# Editing a minibinder against a Streptomyces SH3 domain-containing protein

The target was an SH3 domain-containing protein from Streptomyces.

Target sequence: MKFKSLGTAATAIAVFATALTGTVATAGTAAAASKPDCSSALVNVKPKATVNLRSSPKSSSTALGTWGKGQKGGVCFGDGKPATGGSYTACGKTSNKWYFGGPNSTSKEGWVPATCLPI

Starting binder: SDEEEADELIEKLKKLEKDYPDVYETARRLLKHPFQAEDKKDRAEIYQSALNILEDLMEKHKDKPEVVELLKEVYRFLKRQYEKLKEELA

Computed backbone of the complex, before any changes:
Amino acid sequence: MKFKSLGTAATAIAVFATALTGTVATAGTAAAASKPDCSSALVNVKPKATVNLRSSPKSSSTALGTWGKGQKGGVCFGDGKPATGGSYTACGKTSNKWYFGGPNSTSKEGWVPATCLPI
Amino acid sequence: SDEEEADELIEKLKKLEKDYPDVYETARRLLKHPFQAEDKKDRAEIYQSALNILEDLMEKHKDKPEVVELLKEVYRFLKRQYEKLKEELA
């Protein structure tokens, strides 16, 4: 899934429609198995610091990749509210709010601290 | 200016902050995020995505006229901004 200019292609996450069929996820590779509804995404988001793309919304979960400071990307934004997950201190704030997304330059996506996104 | 108009809408939206804090915060983010993009094409893309998000939000709260009425004001503003940028980019 990509977050650049997601007009009609936003639903390339149509992945999500078929991924909902309950295919047994193989351990260690299913990065997006429980991600939020991504039919609507907010685009052109740039983190204020380089962040890990986490496999679940908590800092102890696996880092799947990174989203670099200032790198353009997008986040799943369904009803616009971030998900609640594990607590963290990042980008000068303590929070338990997370977004799911990633940089346009890669296909990698994951959970990132909401406090590091200027939205 | 356009950003001042957005700020005025955010002030109006504070009526929702107590009873609908998630709606208030979402609408505020949709109103402010476009001004972080200096490139007109990028900003137009943000307005387009914001309109889609707002349509979903209005549908979710369609049985609450006080919410929908304010969100329609936000929608009209975002739509005007988007259409203006599309013409400038044509």

All structures and outcomes here were computed, and none was measured.

## Candidate 1: E45I

E45I, in binder helix 3, gave a far poorer predicted binder than the starting design and was dropped. E45 had formed a hydrogen bond with target N44, whereas the edited binder could not be placed reliably on the target. An isoleucine side chain cannot make hydrogen bonds, so the loss of this polar link was a plausible cause.

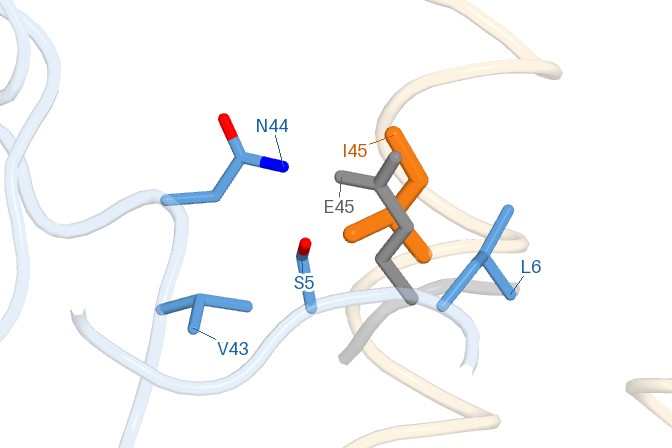
Binder edit E45I, with the old side chain in gray, the new one in orange and target residues, including V43 and N44, in blue. The close-ups each come from a single predicted structure, whose polar contacts are dashed; the description keeps to bonds found in a majority of the models.

## Candidate 2: D56N + L70M

With D56N + L70M, predicted affinity was higher, and this became the best design so far. In binder helix 3, N56 preserved the aspartate's hydrogen bond to target S40, and neighboring binder L57 came to rest against target D79. Position 70, in helix 4, had no lasting contact before or after. Removing a negative charge may have eased the approach to the acidic D79, but the edits were not tested separately.

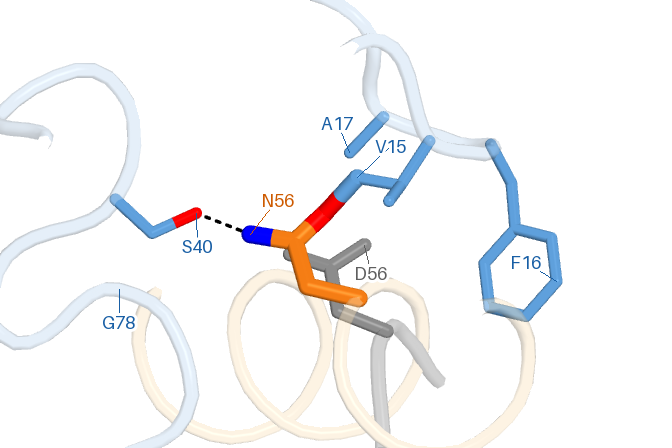
Binder edit D56N, shown with target residues including S40 and G78.

## Candidate 3: L54M + N56Y

L54M + N56Y, both in helix 3, left predicted affinity about level with the best design so far and were not kept. Binder Y56 traded the hydrogen bond to target S40 for packing against target loop residues G78 and D79, perhaps an even exchange. Neither side chain at binder position 54 engaged the target consistently.

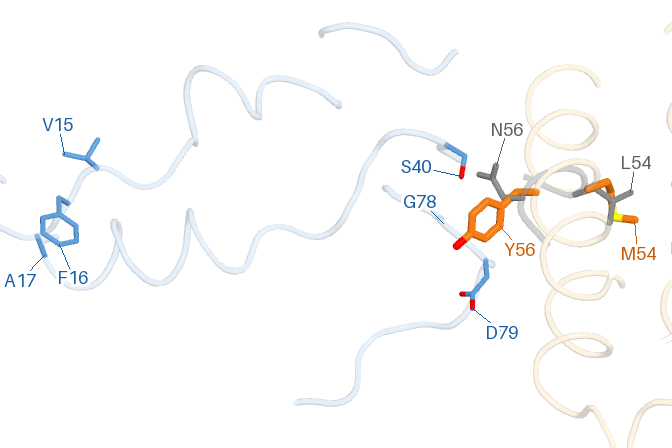
Binder edits L54M + N56Y, with target residues including S40, G78 and D79.

## Candidate 4: H33L + N52V

The candidate carrying H33L + N52V was predicted to bind far more weakly and was discarded. From helix 2, binder H33 had nestled against target L42, V45 and I119 while hydrogen bonding to the backbone of V43 and N44. Binder N52, in helix 3, had only grazed target S40. The edited design had no dependable binding arrangement. The histidine's larger role made its loss the likelier cause, although N52V could have contributed.

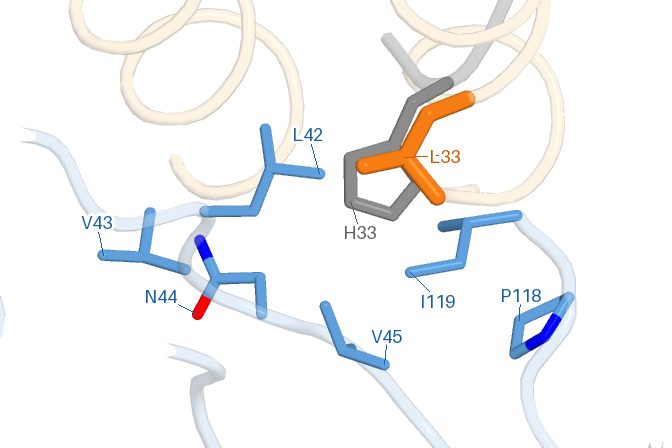
Binder edit H33L beside target L42, V43, N44, V45, P118 and I119.

## Candidate 5: H33W + S49F

H33W + S49F produced a much poorer predicted binder, so neither edit was retained. Binder H33 and S49, the latter in helix 3, had both touched the target strand around V43. After both were enlarged, no convincing complex emerged. Crowding against the strand was a reasonable explanation, but either large ring could have been responsible.

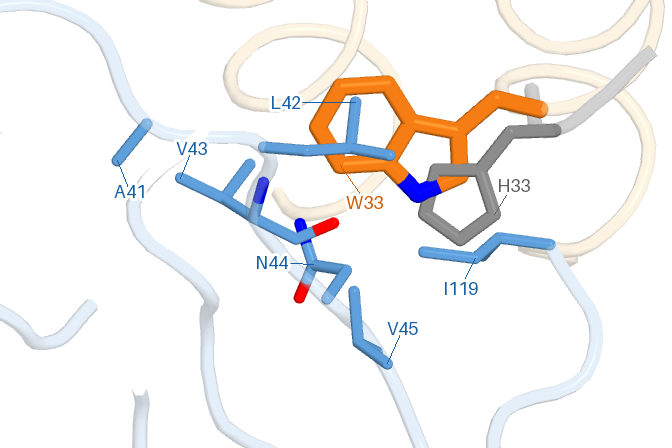
Binder edit H33W, overlaid on the earlier design's pose, with target A41 through V45 and I119.

## Candidate 6: E55K + N56Y

E55K + N56Y made little difference to predicted affinity, and the best design so far stood. Binder Y56 again lay against target G78 and D79, this time with a hydrogen bond to D37 in place of the one to S40. Binder position 55, also in helix 3, reversed its charge without establishing a contact. The added interactions thus brought no evident net benefit.

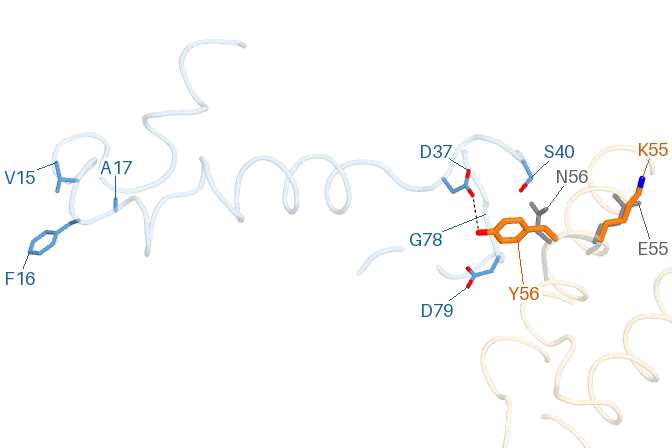
Binder edits E55K + N56Y, with target residues including D37, S40, G78 and D79.

## Candidate 7: E55L

With E55L alone, the design was predicted to bind about as tightly as before, and the edit was left out. Neither glutamate nor leucine made regular contact with the target. Together with the lysine in candidate 6, this suggested that charge at this helix 3 position mattered little.

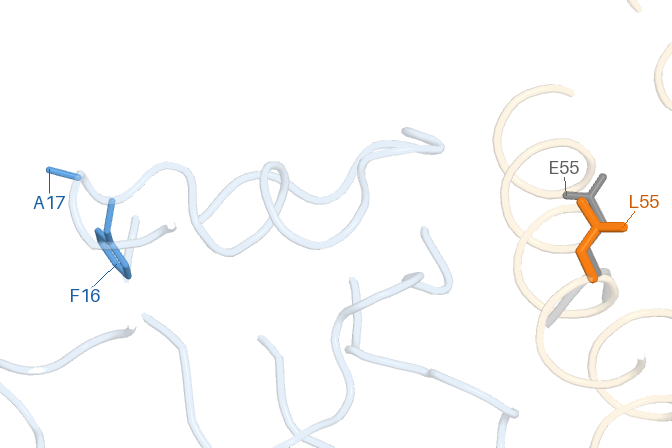
Binder edit E55L, with target F16 and A17.

## Candidate 8: H33M + Q36I

Predicted affinity was far lower after H33M + Q36I, both in helix 2, and the pair was rejected. Binder M33 still touched target L42 and I119 but lacked the histidine's contact with V45 and its hydrogen bonds to the V43 and N44 backbone. Binder I36 leaned on target P118, whose backbone had been hydrogen bonded to the glutamine.

Helix 3 suffered too: binder S49, I53 and L57 lost their packing against target V43, L42 and D79, respectively. The pair appeared to loosen the wider interface, though each edit's share was unresolved.

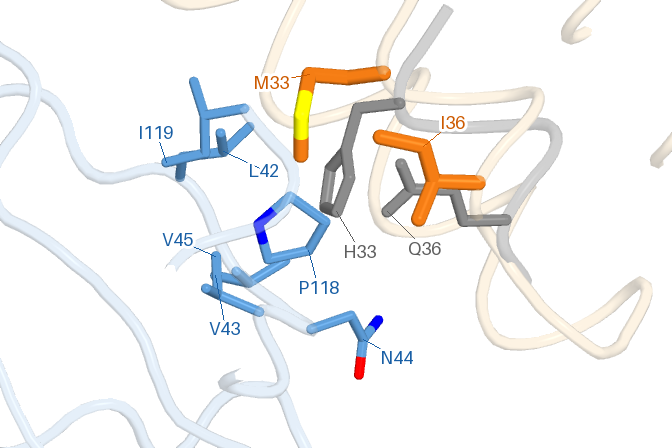
Binder edits H33M + Q36I, with target L42 through V45, P118 and I119.

## Candidate 9: D42L

D42L, in helix 3, yielded a far poorer predicted binder and was set aside. Binder D42 had formed a salt bridge with target K72, packed against target N44 and made a backbone hydrogen bond to it. Leucine kept only the packing. A new salt bridge between binder E38 and target K46 apparently did not make up for the lost polar contacts in this setting.

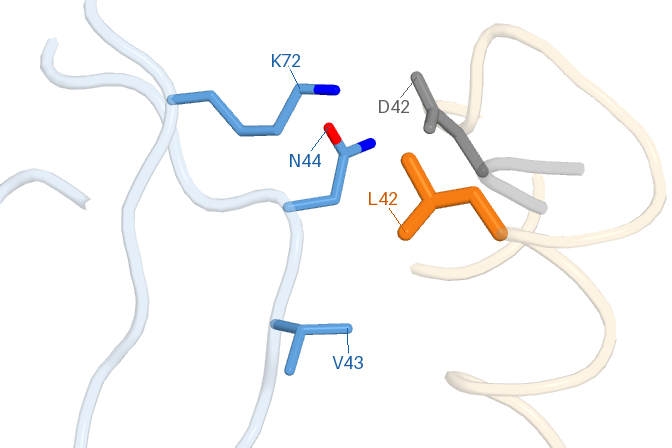
Binder edit D42L near target V43, N44 and K72.

## Candidate 10: I46Q + E59Y

The helix 3 edits I46Q + E59Y lowered predicted affinity sharply and went no further. Binder I46 had rested against target V43 and N44; Q46 hydrogen bonded to their backbone and still packed against N44. Binder position 59 had no persistent contact in either form.

The binder also shifted on the target. Its D22 lost both packing and a salt bridge with target K81, and its R29 left target I119 and gained P82. Satisfying the polar glutamine may have displaced the binder, although an effect of E59Y could not be excluded.

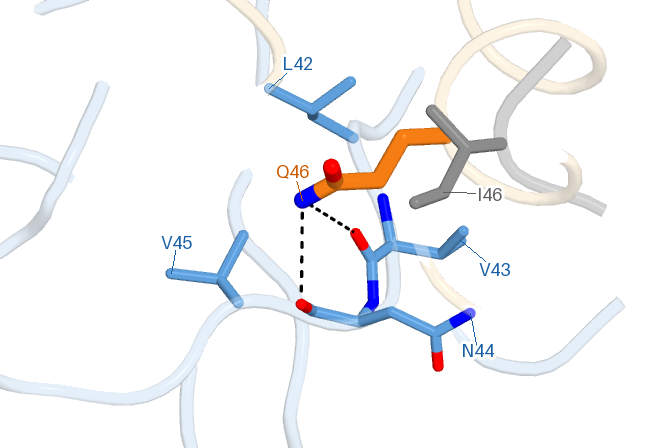
Binder edit I46Q beside target L42, V43, N44 and V45.

## Candidate 11: P21D

P21D, in helix 2, was essentially neutral for predicted affinity and was not adopted. Neither proline nor aspartate held a contact with the target, consistent with a position that contributed little to recognition.

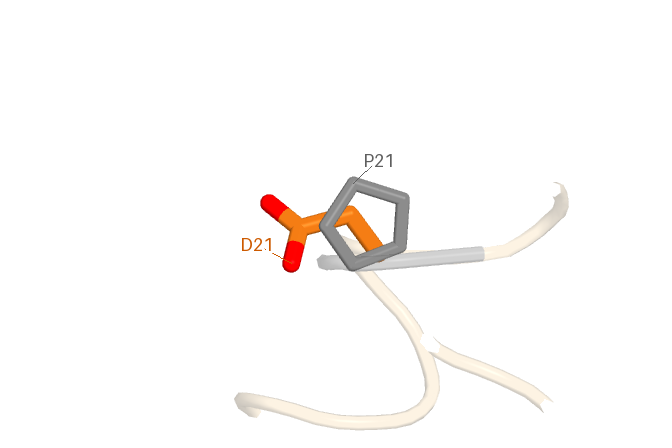
Binder edit P21D, with no target residue near enough to be drawn.

## Candidate 12: H33F + D42L

The design with H33F + D42L was predicted to bind more tightly and became the best design so far. Binder F33 gave up the histidine's hydrogen bonds but packed broadly against target L42, N44, V45, P118 and I119. The binder's own L42 touched target N44 and K72 and, unlike in candidate 9, preserved the backbone hydrogen bond to N44. Elsewhere, binder R29 gained a hydrogen bond to target Y99, while binder Q36 lost its bond to the target P118 backbone.

This candidate differed from candidate 9 only by H33F, so phenylalanine accounted for the turnaround. Whether D42L helped alongside it remained unknown. Greasiness alone seemed insufficient at position 33, given the candidates carrying leucine, methionine and tryptophan. A flat ring of moderate size probably fitted this largely nonpolar patch best, though each of those candidates had a second edit.

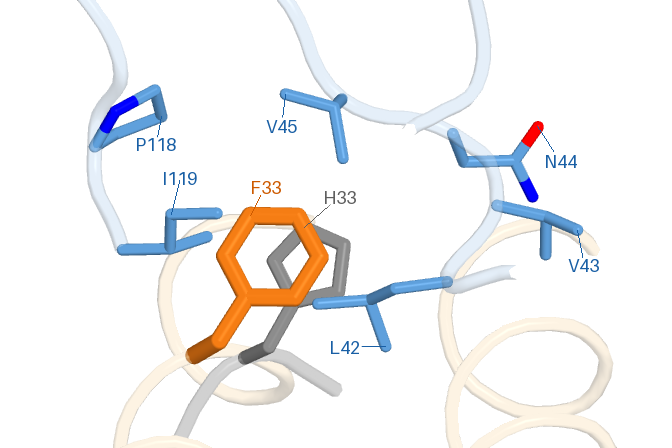
Binder edit H33F among target L42, V43, N44, V45, P118 and I119.

## Candidate 13: I46Y

I46Y made a much poorer predicted binder than the best design so far and was dropped. Binder I46 had sat against target N44, and with tyrosine there the binder's placement became uncertain. The long aromatic side chain probably needed more room than was available between helix 3 and the target strand.

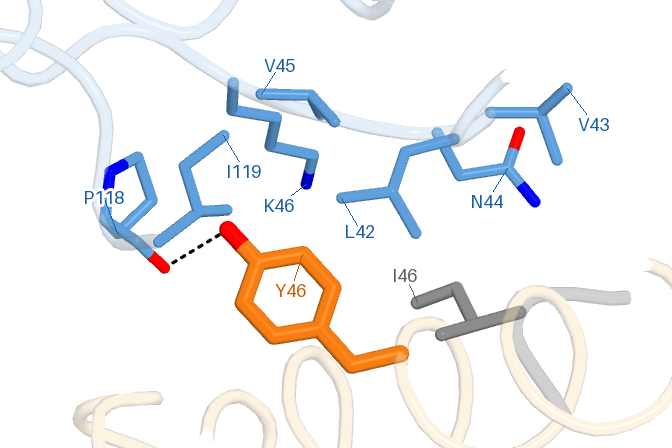
Binder edit I46Y, with target L42 through K46, P118 and I119.

## Candidate 14: L30I + S49N

L30I + S49N led to far lower predicted affinity, and neither was carried forward. Binder L30, in helix 2, had met target F77, and binder S49 had met target V43. No trustworthy complex was obtained after the edits. Branching nearer the backbone at position 30 or extra bulk at position 49 could have spoiled the fit, but there were no new contacts to distinguish these possibilities.

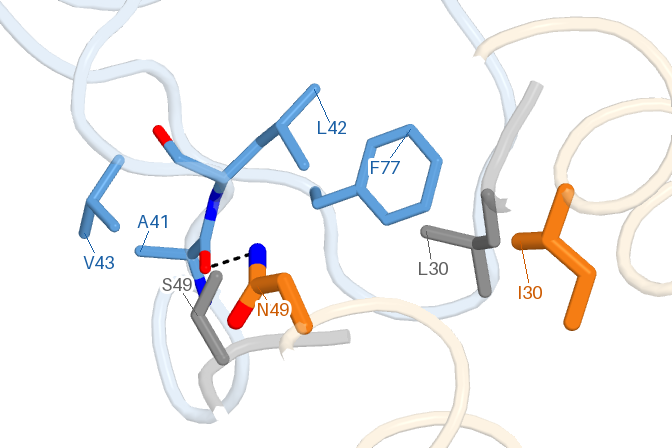
Binder edits L30I + S49N, with target A41, L42, V43 and F77.

## Candidate 15: D22N + I46V

After D22N + I46V, the design was predicted to bind much more weakly, and the pair was discarded. In helix 2, neutral N22 still touched target K81 but could not form the salt bridge. The smaller binder V46 contacted target V43 as well as N44.

Binder Q36 regained its hydrogen bond to target P118, but binder R29 lost its bond to target Y99, binder L30 left target F77, and binder L42 lost its backbone bond to target N44. Either the missing charge or the shorter side chain might have unsettled these contacts.

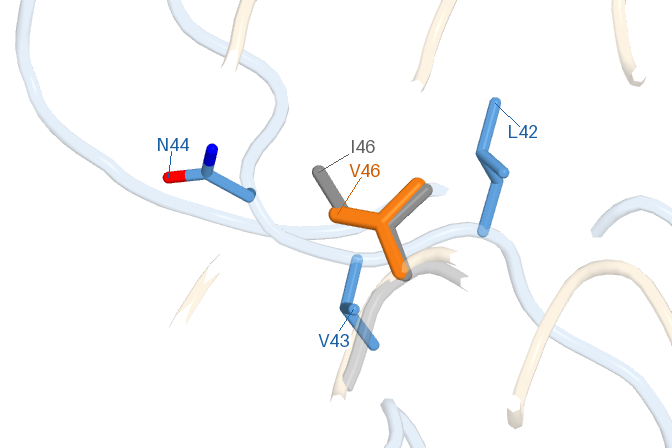
Binder edit I46V, with the old binder overlaid on the new pose beside target L42, V43 and N44.

## Candidate 16: A37E

A37E, in a binder loop, gave a better predicted binder and was kept. Alanine had made no stable contact, whereas glutamate formed a salt bridge with target K46. Binder Q36 also recovered its hydrogen bond to the target P118 backbone. The longer, acidic side chain probably helped by reaching a positive charge that alanine could not use.

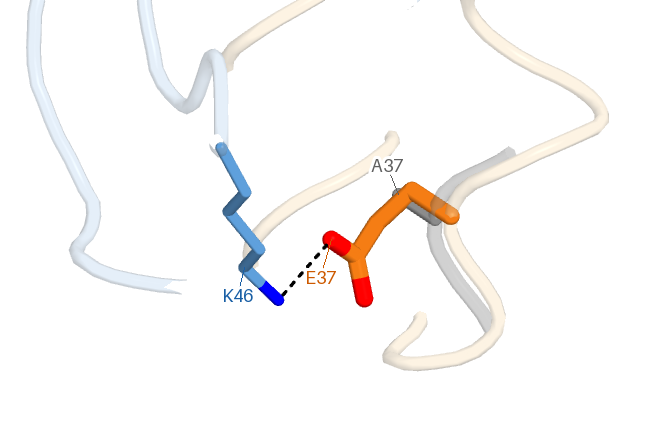
Binder edit A37E beside target K46.

## What the target favored

The best design overall was candidate 16, which carried H33F + A37E + D42L + D56N + L70M. Its interface was modelled with confidence, and its predicted affinity was far higher than that of the starting design.

Final binder: SDEEEADELIEKLKKLEKDYPDVYETARRLLKFPFQEEDKKLRAEIYQSALNILENLMEKHKDKPEVVEMLKEVYRFLKRQYEKLKEELA

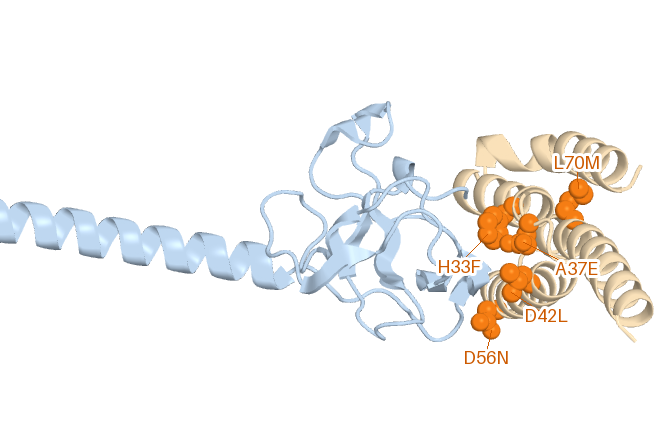
The final complex, with the target in pale blue, the binder in pale orange and side chains that differ from the start as orange spheres.

The predictions favored a binder that laid helices 2 and 3 against the target strand from L42 to V45 and against F77, P118 and I119. At binder position 33, a medium-sized aromatic ring fared best, particularly phenylalanine. Binder L30, I46 and I53 supplied further nonpolar packing, while the small S49 fitted against target V43 and hydrogen bonded to its backbone.

Around this core, the favored design paired binder D22 and E37 with target K81 and K46, and binder K60 with target D79. Polar binder residues T26, R29, Q36 and E45 hydrogen bonded to target D79, Y99, P118 and N44, respectively. The roles of binder T26, R29, I53 and K60 were inferred from contacts alone. A neutral residue at binder position 56 accompanied an improvement, while positions 21, 54 and 55 tolerated the edits tried.

The predictions argued most directly against isoleucine at binder position 45, tyrosine at 46, and leucine at 42 without F33. Paired edits also suggested avoiding nonaromatic or oversized residues at 33, polar or smaller ones at 46, larger ones at 49, and loss of the negative charge at 22.